The target was a nuclear transport factor 2 family protein from Bacillota.

Target sequence: MGRTTQQYKAIEKVIEDYVTGTNGDVDLLKEKVFLPTALINGSPIAELYEIVKERGETHSTGCIDWADIQNGVASLRVLIEDWHGQDYVEYLQLLKENGRWTIISKAFDSYVDTFVI

Starting nanobody, numbered sequentially along the chain: EVQLVESGGGLVQPGGSLRLSCAASGFHFIFFLMSWVRQAPGKGLEWVATISPSGSYKYYVDSVKGRFTISRDNAKKSLYLQMNSLRAEDTAVYYCARSWTEPRDFSDLNFLDHRGQGTLVTVSS

The predicted pose of the binder on its target:
Amino acid sequence: MGRTTQQYKAIEKVIEDYVTGTNGDVDLLKEKVFLPTALINGSPIAELYEIVKERGETHSTGCIDWADIQNGVASLRVLIEDWHGQDYVEYLQLLKENGRWTIISKAFDSYVDTFVI
Amino acid sequence: EVQLVESGGGLVQPGGSLRLSCAASGFHFIFFLMSWVRQAPGKGLEWVATISPSGSYKYYVDSVKGRFTISRDNAKKSLYLQMNSLRAEDTAVYYCARSWTEPRDFSDLNFLDHRGQGTLVTVSS
């Protein structure tokens, strides 16, 4: 019970840092969020760092709307709203190594929330 | 430098098929929605189709639904348009284009921020 809630909270912190990082803090992404060998839609994660640096600061918000945490692995679905005017659906794979959760894969696509509008 | 280079245009008879290609370079292709737009002789630009970054969502103008298929290959940084059952009114210069955002109204082309130089498709007997 307590260990499950602790793992969930640790993963939530990684996602908070992920959202903060994609809003303009590339060093946070590199230091606390992604494994150096992580992939984004099959490409090296450095492409994300370059696009975040190129686009500059923004104020996207995000939430975990689905999570499956099993021992030292996790899968998440994260909804990102208003990253430079575009919404995204993102599937994240996480791995826990040496007591730290990191994102090892991001698969994403554009998303329009037609229910709300 | 952002570059979009279209190819595959040509002369084809009505009912025929063509496959257009667009080679993208100079930008991080996987983050962009990609579109085809066209300009018939003496007309303005018309939106034809758009594909999401992953390739999973595809949108078409009504006049080409069921006849045209947009696709992308993110590993090759390439965009495609398969055009079947071609008609004389499909005659146009076809342009590859990119955008950051998915608009609510595709007929307003302001969402597109770059386009290539185009490839001519002529549908004629």

The structures and binding effects described here may be reasonable, but all were computed and none was measured.

## Design 1: H28S

In the nanobody's CDR1, H28 lay against the target's helical residues E47, E50 and I51 and hydrogen-bonded to E50. The predicted effect of replacing it with serine was negative, and the parent sequence was kept. The variant could not be placed reliably on the target, perhaps because serine was too short to reach the helix.

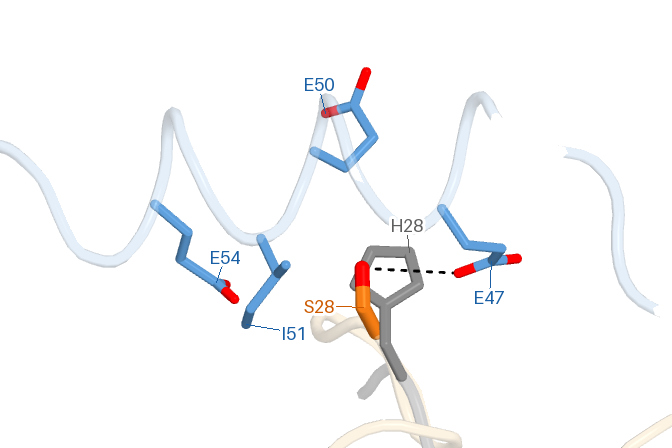
H28S is shown near E47, E50, I51 and E54, with the old side chain gray, the new one orange and target residues blue. In every panel, a dashed line is a polar contact in that particular model; the description keeps to bonds found in a majority of the models.

## Design 2: F32Y

The replacement F32Y added a hydroxyl to a CDR1 ring that had no consistent target contact. The modelled interface improved, and this variant became the parent sequence. Y32 only grazed the target's I51, E54 and R55, but binder W100 gained contact with target W83 and H84, including a hydrogen bond to the H84 backbone. Binder H28 lost its packing against E47. The benefit may have been indirect, through better seating of CDR3.

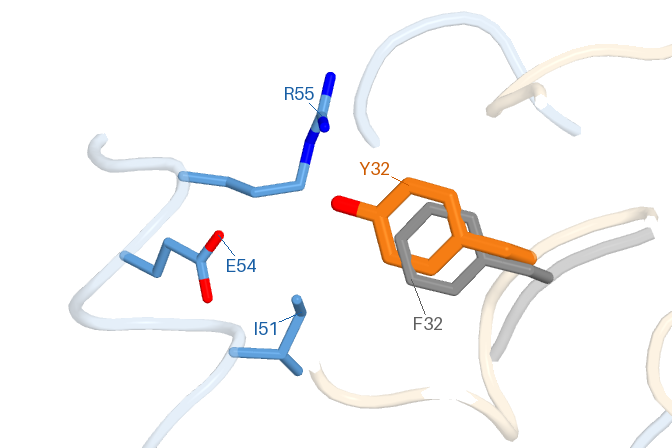
F32Y is shown beside target I51, E54 and R55.

## Design 3: S54R

S54 in CDR2 rested against target D109, with both side-chain and backbone hydrogen bonding. With arginine there, the design scored far below the parent sequence and was discarded. No dependable binding arrangement emerged. Although arginine can pair with aspartate, its bulk probably did not fit where serine had approached so closely.

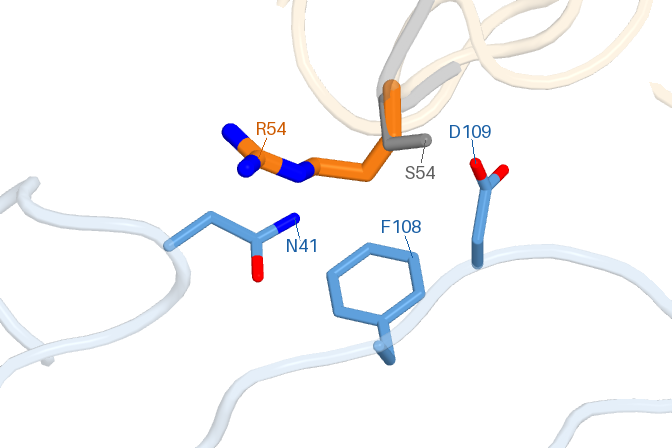
S54R is shown with target N41, F108 and D109.

## Design 4: F31G and Y32K

Binder F31, nestled among target I40, E47, L48, I51 and F108, became glycine, while Y32, at the edge of the target helix, became lysine. The modelled interface deteriorated, and neither replacement was kept. The nanobody adopted a different orientation, with a backbone hydrogen bond from G31 to target N41 and a salt bridge from K32 to target E47. Losing the ring may have removed a hydrophobic anchor, though the lysine could also have contributed.

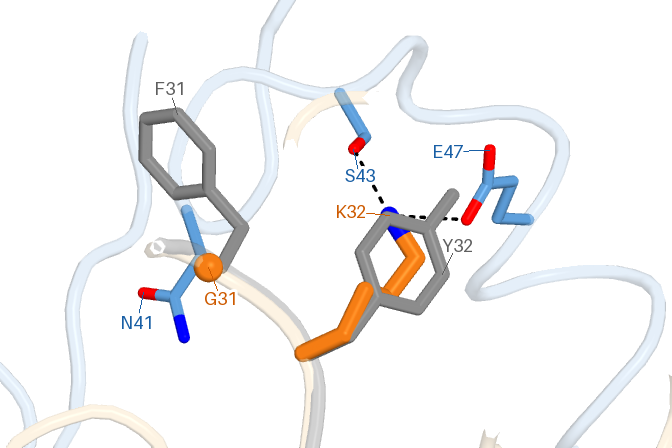
F31G and Y32K are shown near target N41, S43 and E47, with the old binder overlaid on the new orientation.

## Design 5: Y32H and S54R

Histidine replaced Y32, which skimmed target I51, E54 and R55, and arginine again replaced S54, the partner of target D109. The predicted effect was strongly negative, so the parent sequence stood. The complex could not be modelled with confidence. S54R alone had behaved similarly, which suggested that it sufficed to explain the loss.

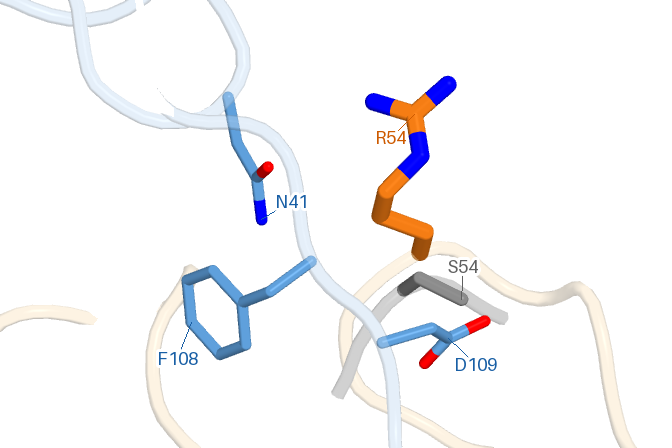
The S54R replacement of this pair is shown beside target N41, F108 and D109.

## Design 6: Y57G

Y57G removed a CDR2 ring that lay against target V112. This design scored above the parent sequence and took its place. G57 had only marginal contact with target D109, but E102 in CDR3 now reached V112 and hydrogen-bonded to target S110. Removing the ring may have made room for E102, so a side chain that touches the target is not necessarily worth keeping.

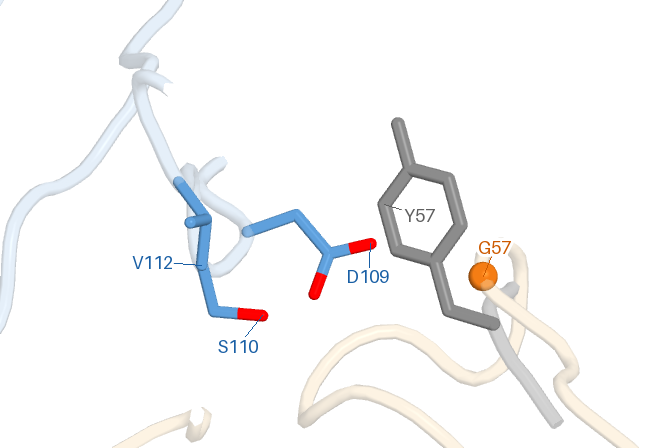
Y57G is shown with target D109, S110 and V112.

## Design 7: I30T and L33Y

In CDR1, threonine replaced I30, which now leaned on target E47, and tyrosine replaced L33, which just reached target Q86. The modelled interface deteriorated sharply, and the pair was dropped. Y33 hydrogen-bonded to target S110, and other hydrogen bonds appeared elsewhere. However, T30 kept little contact with E47, binder H28 lost its hydrogen bond to that residue, and binder F31 lost its packing against E47 and L48. The added polar contacts apparently could not offset the disturbance of CDR1.

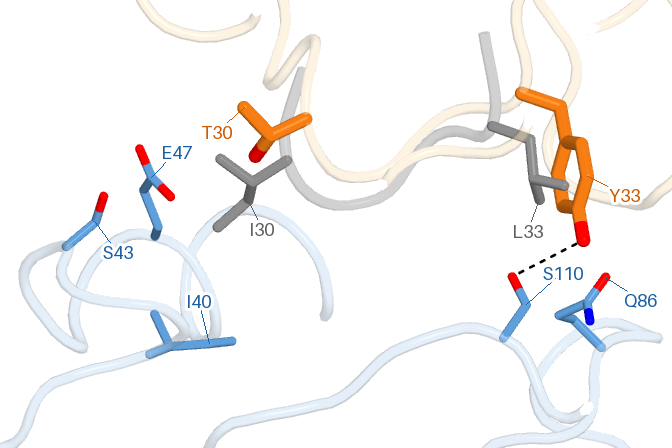
I30T and L33Y are shown with target I40, S43, E47, Q86 and S110.

## Design 8: F31V

Valine took the place of F31 among target I40, E47, L48, I51 and F108. The variant scored far below the parent sequence and was set aside. It had no reliable placement on the target. Valine is hydrophobic, but its short, branched side chain probably could not fill the space occupied by the ring.

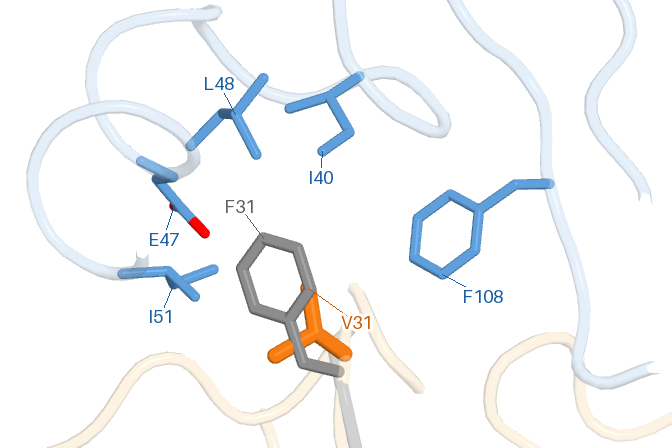
F31V is shown amid target I40, E47, L48, I51 and F108.

## Design 9: F31Y

F31Y kept the ring in the same largely nonpolar patch and added a hydroxyl. Its predicted effect was strongly negative, and phenylalanine stayed. Y31 still contacted target I40, L48, I51 and F108, but exchanged E47 for W83. Those contacts alone did not explain so large a loss; one possibility was the cost of burying a hydroxyl without a hydrogen-bond partner.

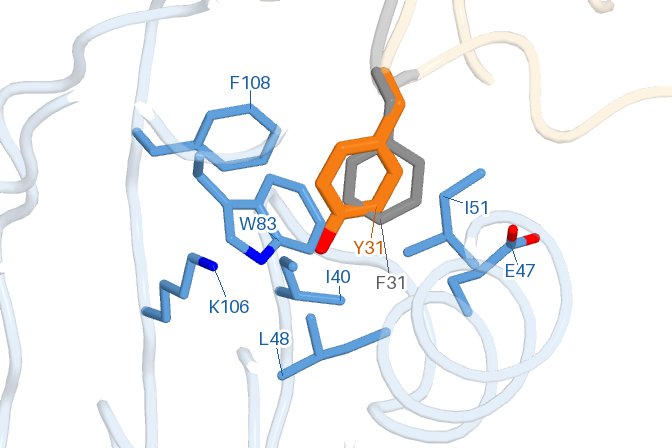
F31Y is shown with target residues including I40, L48, I51, W83 and F108.

## Design 10: H28K and S52N

Lysine replaced binder H28, which hydrogen-bonded to target E47 and lay against E50 and I51, and asparagine replaced S52, a hydrogen-bond partner of target D109. The modelled interface deteriorated, leaving the parent sequence unchanged. K28 formed salt bridges with E47 and E50, and N52 still bonded to D109. However, binder I30 and P53 lost contact with target E47 and S110, respectively, and binder S54 lost its backbone hydrogen bond to D109. Close fit may have mattered more than added charge pairing, although the replacements were not tested separately.

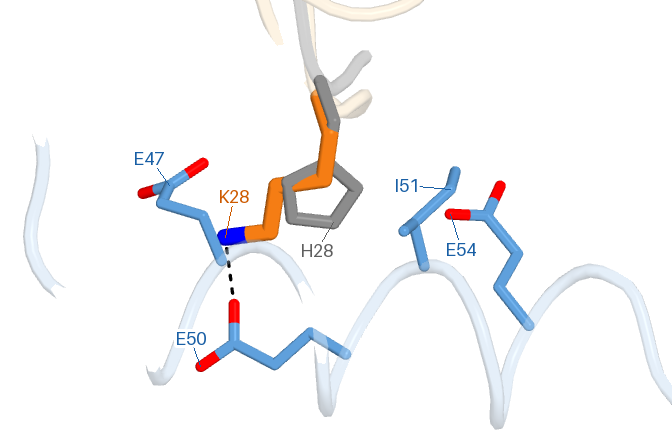
H28K is shown beside target E47, E50, I51 and E54.

## Design 11: S56A

S56 in CDR2, which only brushed target D109, became alanine. The predicted effect was neutral, and the replacement was not adopted. A56 made the same faint contact, suggesting that the hydroxyl contributed little.

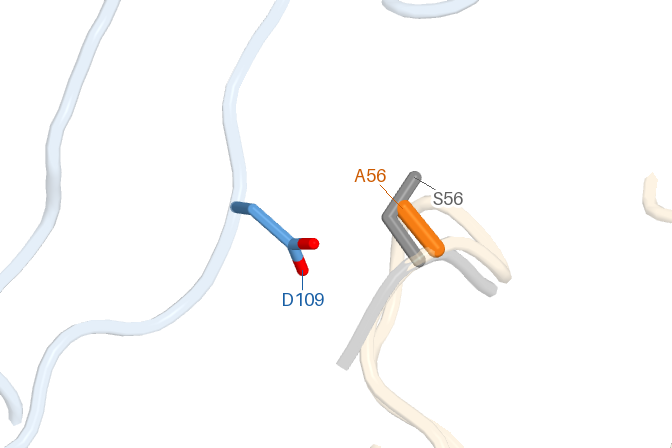
S56A is shown next to target D109.

## Design 12: T101N

In CDR3, T101 sat against target G85 and was replaced by asparagine. The design scored below the parent sequence and was not retained. N101 made only glancing contact with target H84, G85 and Q86, so it may have fitted this surface less snugly in this background.

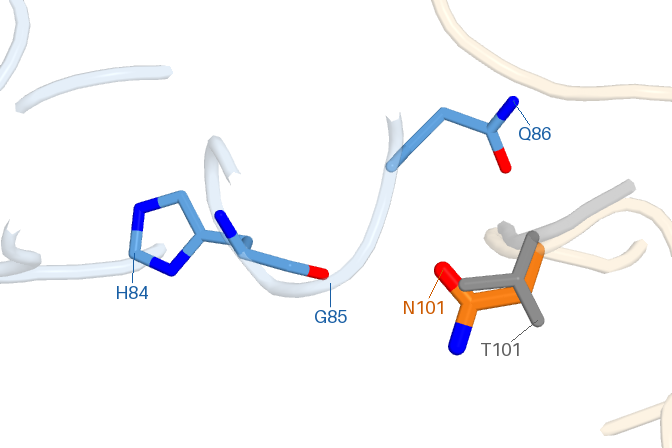
T101N is shown with target H84, G85 and Q86.

## Design 13: S52T and S56G

Threonine replaced S52, which hydrogen-bonded to target D109, and glycine replaced S56, which lightly touched it. The modelled interface improved, and both replacements entered the parent sequence. Each position kept its relationship with D109, while binder P53 lost contact with target S110, so the contacts did not explain the gain. The pair may have favored a suitable CDR2 conformation, but neither could be credited alone.

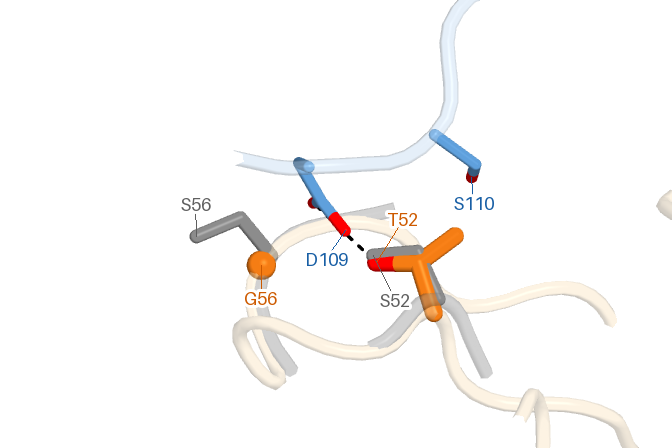
S52T and S56G are shown near target D109 and S110.

## Design 14: T101N

T101N was applied to the new parent sequence, in which T101 contacted both G85 and Q86 of the target. This time the design scored about level with its parent, and threonine remained. N101 hydrogen-bonded to the G85 backbone, which may have compensated for lost packing. The effect of this replacement thus appeared to depend on the surrounding sequence.

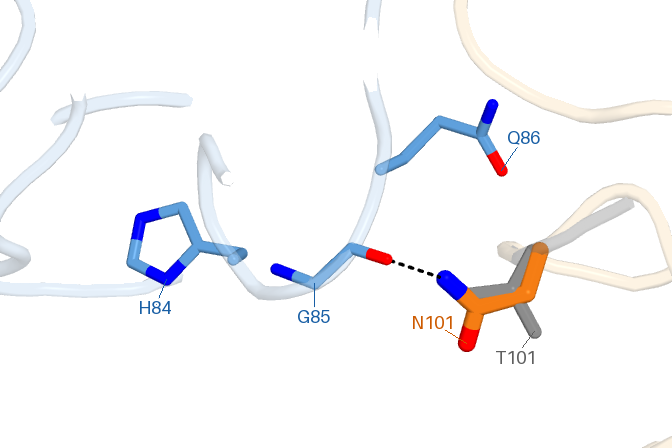
T101N is shown in this background beside target H84, G85 and Q86.

## Design 15: F31W and G56F

Tryptophan replaced F31 in the patch around target I40, L48 and F108, and phenylalanine replaced G56 at the fringe of target D109. Together they had a negative predicted effect and were discarded. W31 kept the hydrophobic contacts, reached target W83 and hydrogen-bonded to the backbone of target E47, while binder H28 switched its hydrogen bond from E47 to E54. F56 found no lasting contact. The larger ring may have displaced CDR1, or losing glycine may have strained CDR2.

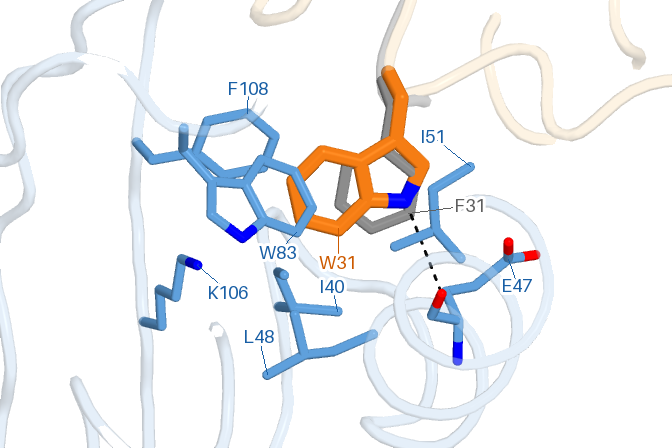
F31W is shown with target residues including I40, E47, L48, W83 and F108.

## Design 16: S54F and E102V

S54, the close partner of target D109, became phenylalanine. Valine replaced binder E102, which touched target V112, hydrogen-bonded to S110 and made a backbone hydrogen bond to Q86. The modelled interface deteriorated greatly, and the parent sequence was kept. F54 lay against target N41 and D109, and V102 against V112. Both retained their backbone hydrogen bonds, but the side-chain bonds to D109 and S110 disappeared, and binder P53 lost contact with target F108. Putting nonpolar groups against these polar partners was probably costly, though each replacement's share was unknown.

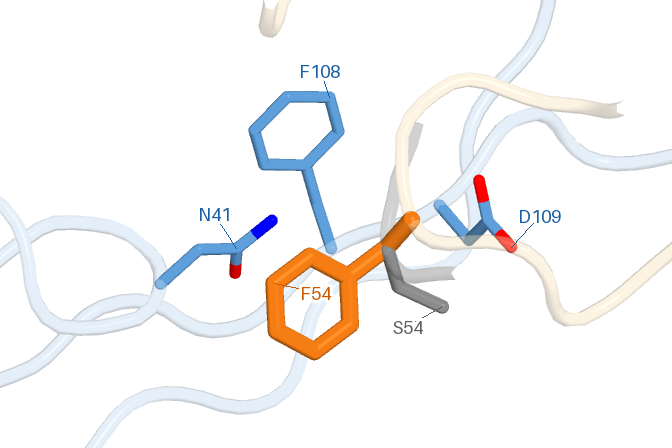
S54F is shown beside target N41, F108 and D109.

## The resulting sequence and the target's preferences

Design 13 was the best overall. It carried F32Y, S52T, S56G and Y57G, scored far above the starting nanobody and had a confidently predicted interface.

Final sequence: EVQLVESGGGLVQPGGSLRLSCAASGFHFIFYLMSWVRQAPGKGLEWVATITPSGGGKYYVDSVKGRFTISRDNAKKSLYLQMNSLRAEDTAVYYCARSWTEPRDFSDLNFLDHRGQGTLVTVSS

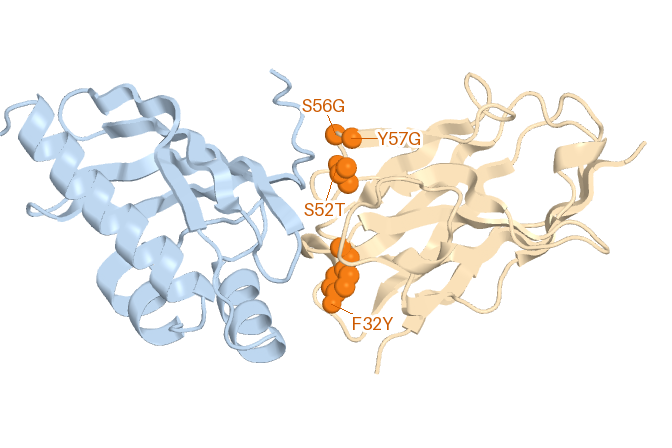
The final complex is shown with the target pale blue, the binder pale orange and side chains that differ from the start as orange spheres.

The predictions favored an interface carried by all three binder loops. In CDR1, phenylalanine at 31 suited the hydrophobic patch of target I40, L48, I51 and F108, with H28 and I30 along the target helix and tyrosine preferred at 32. In CDR2, the small hydroxyl-bearing T52 and S54 hydrogen-bonded to target D109, P53 met F108, and glycines suited positions 56 and 57. In CDR3, the large ring of W100 spanned target I51, R55, W83 and H84, T101 rested against G85 and Q86, and the polar E102 engaged Q86, S110 and V112.

The predictions disfavored shrinking H28, shrinking or hydroxylating F31, and placing a bulky residue at 54. The design with tryptophan at 31 also fared worse, though it carried a second replacement. Added hydrogen bonds and salt bridges brought no net predicted benefit when the existing fit around the hydrophobic patch or D109 was disturbed.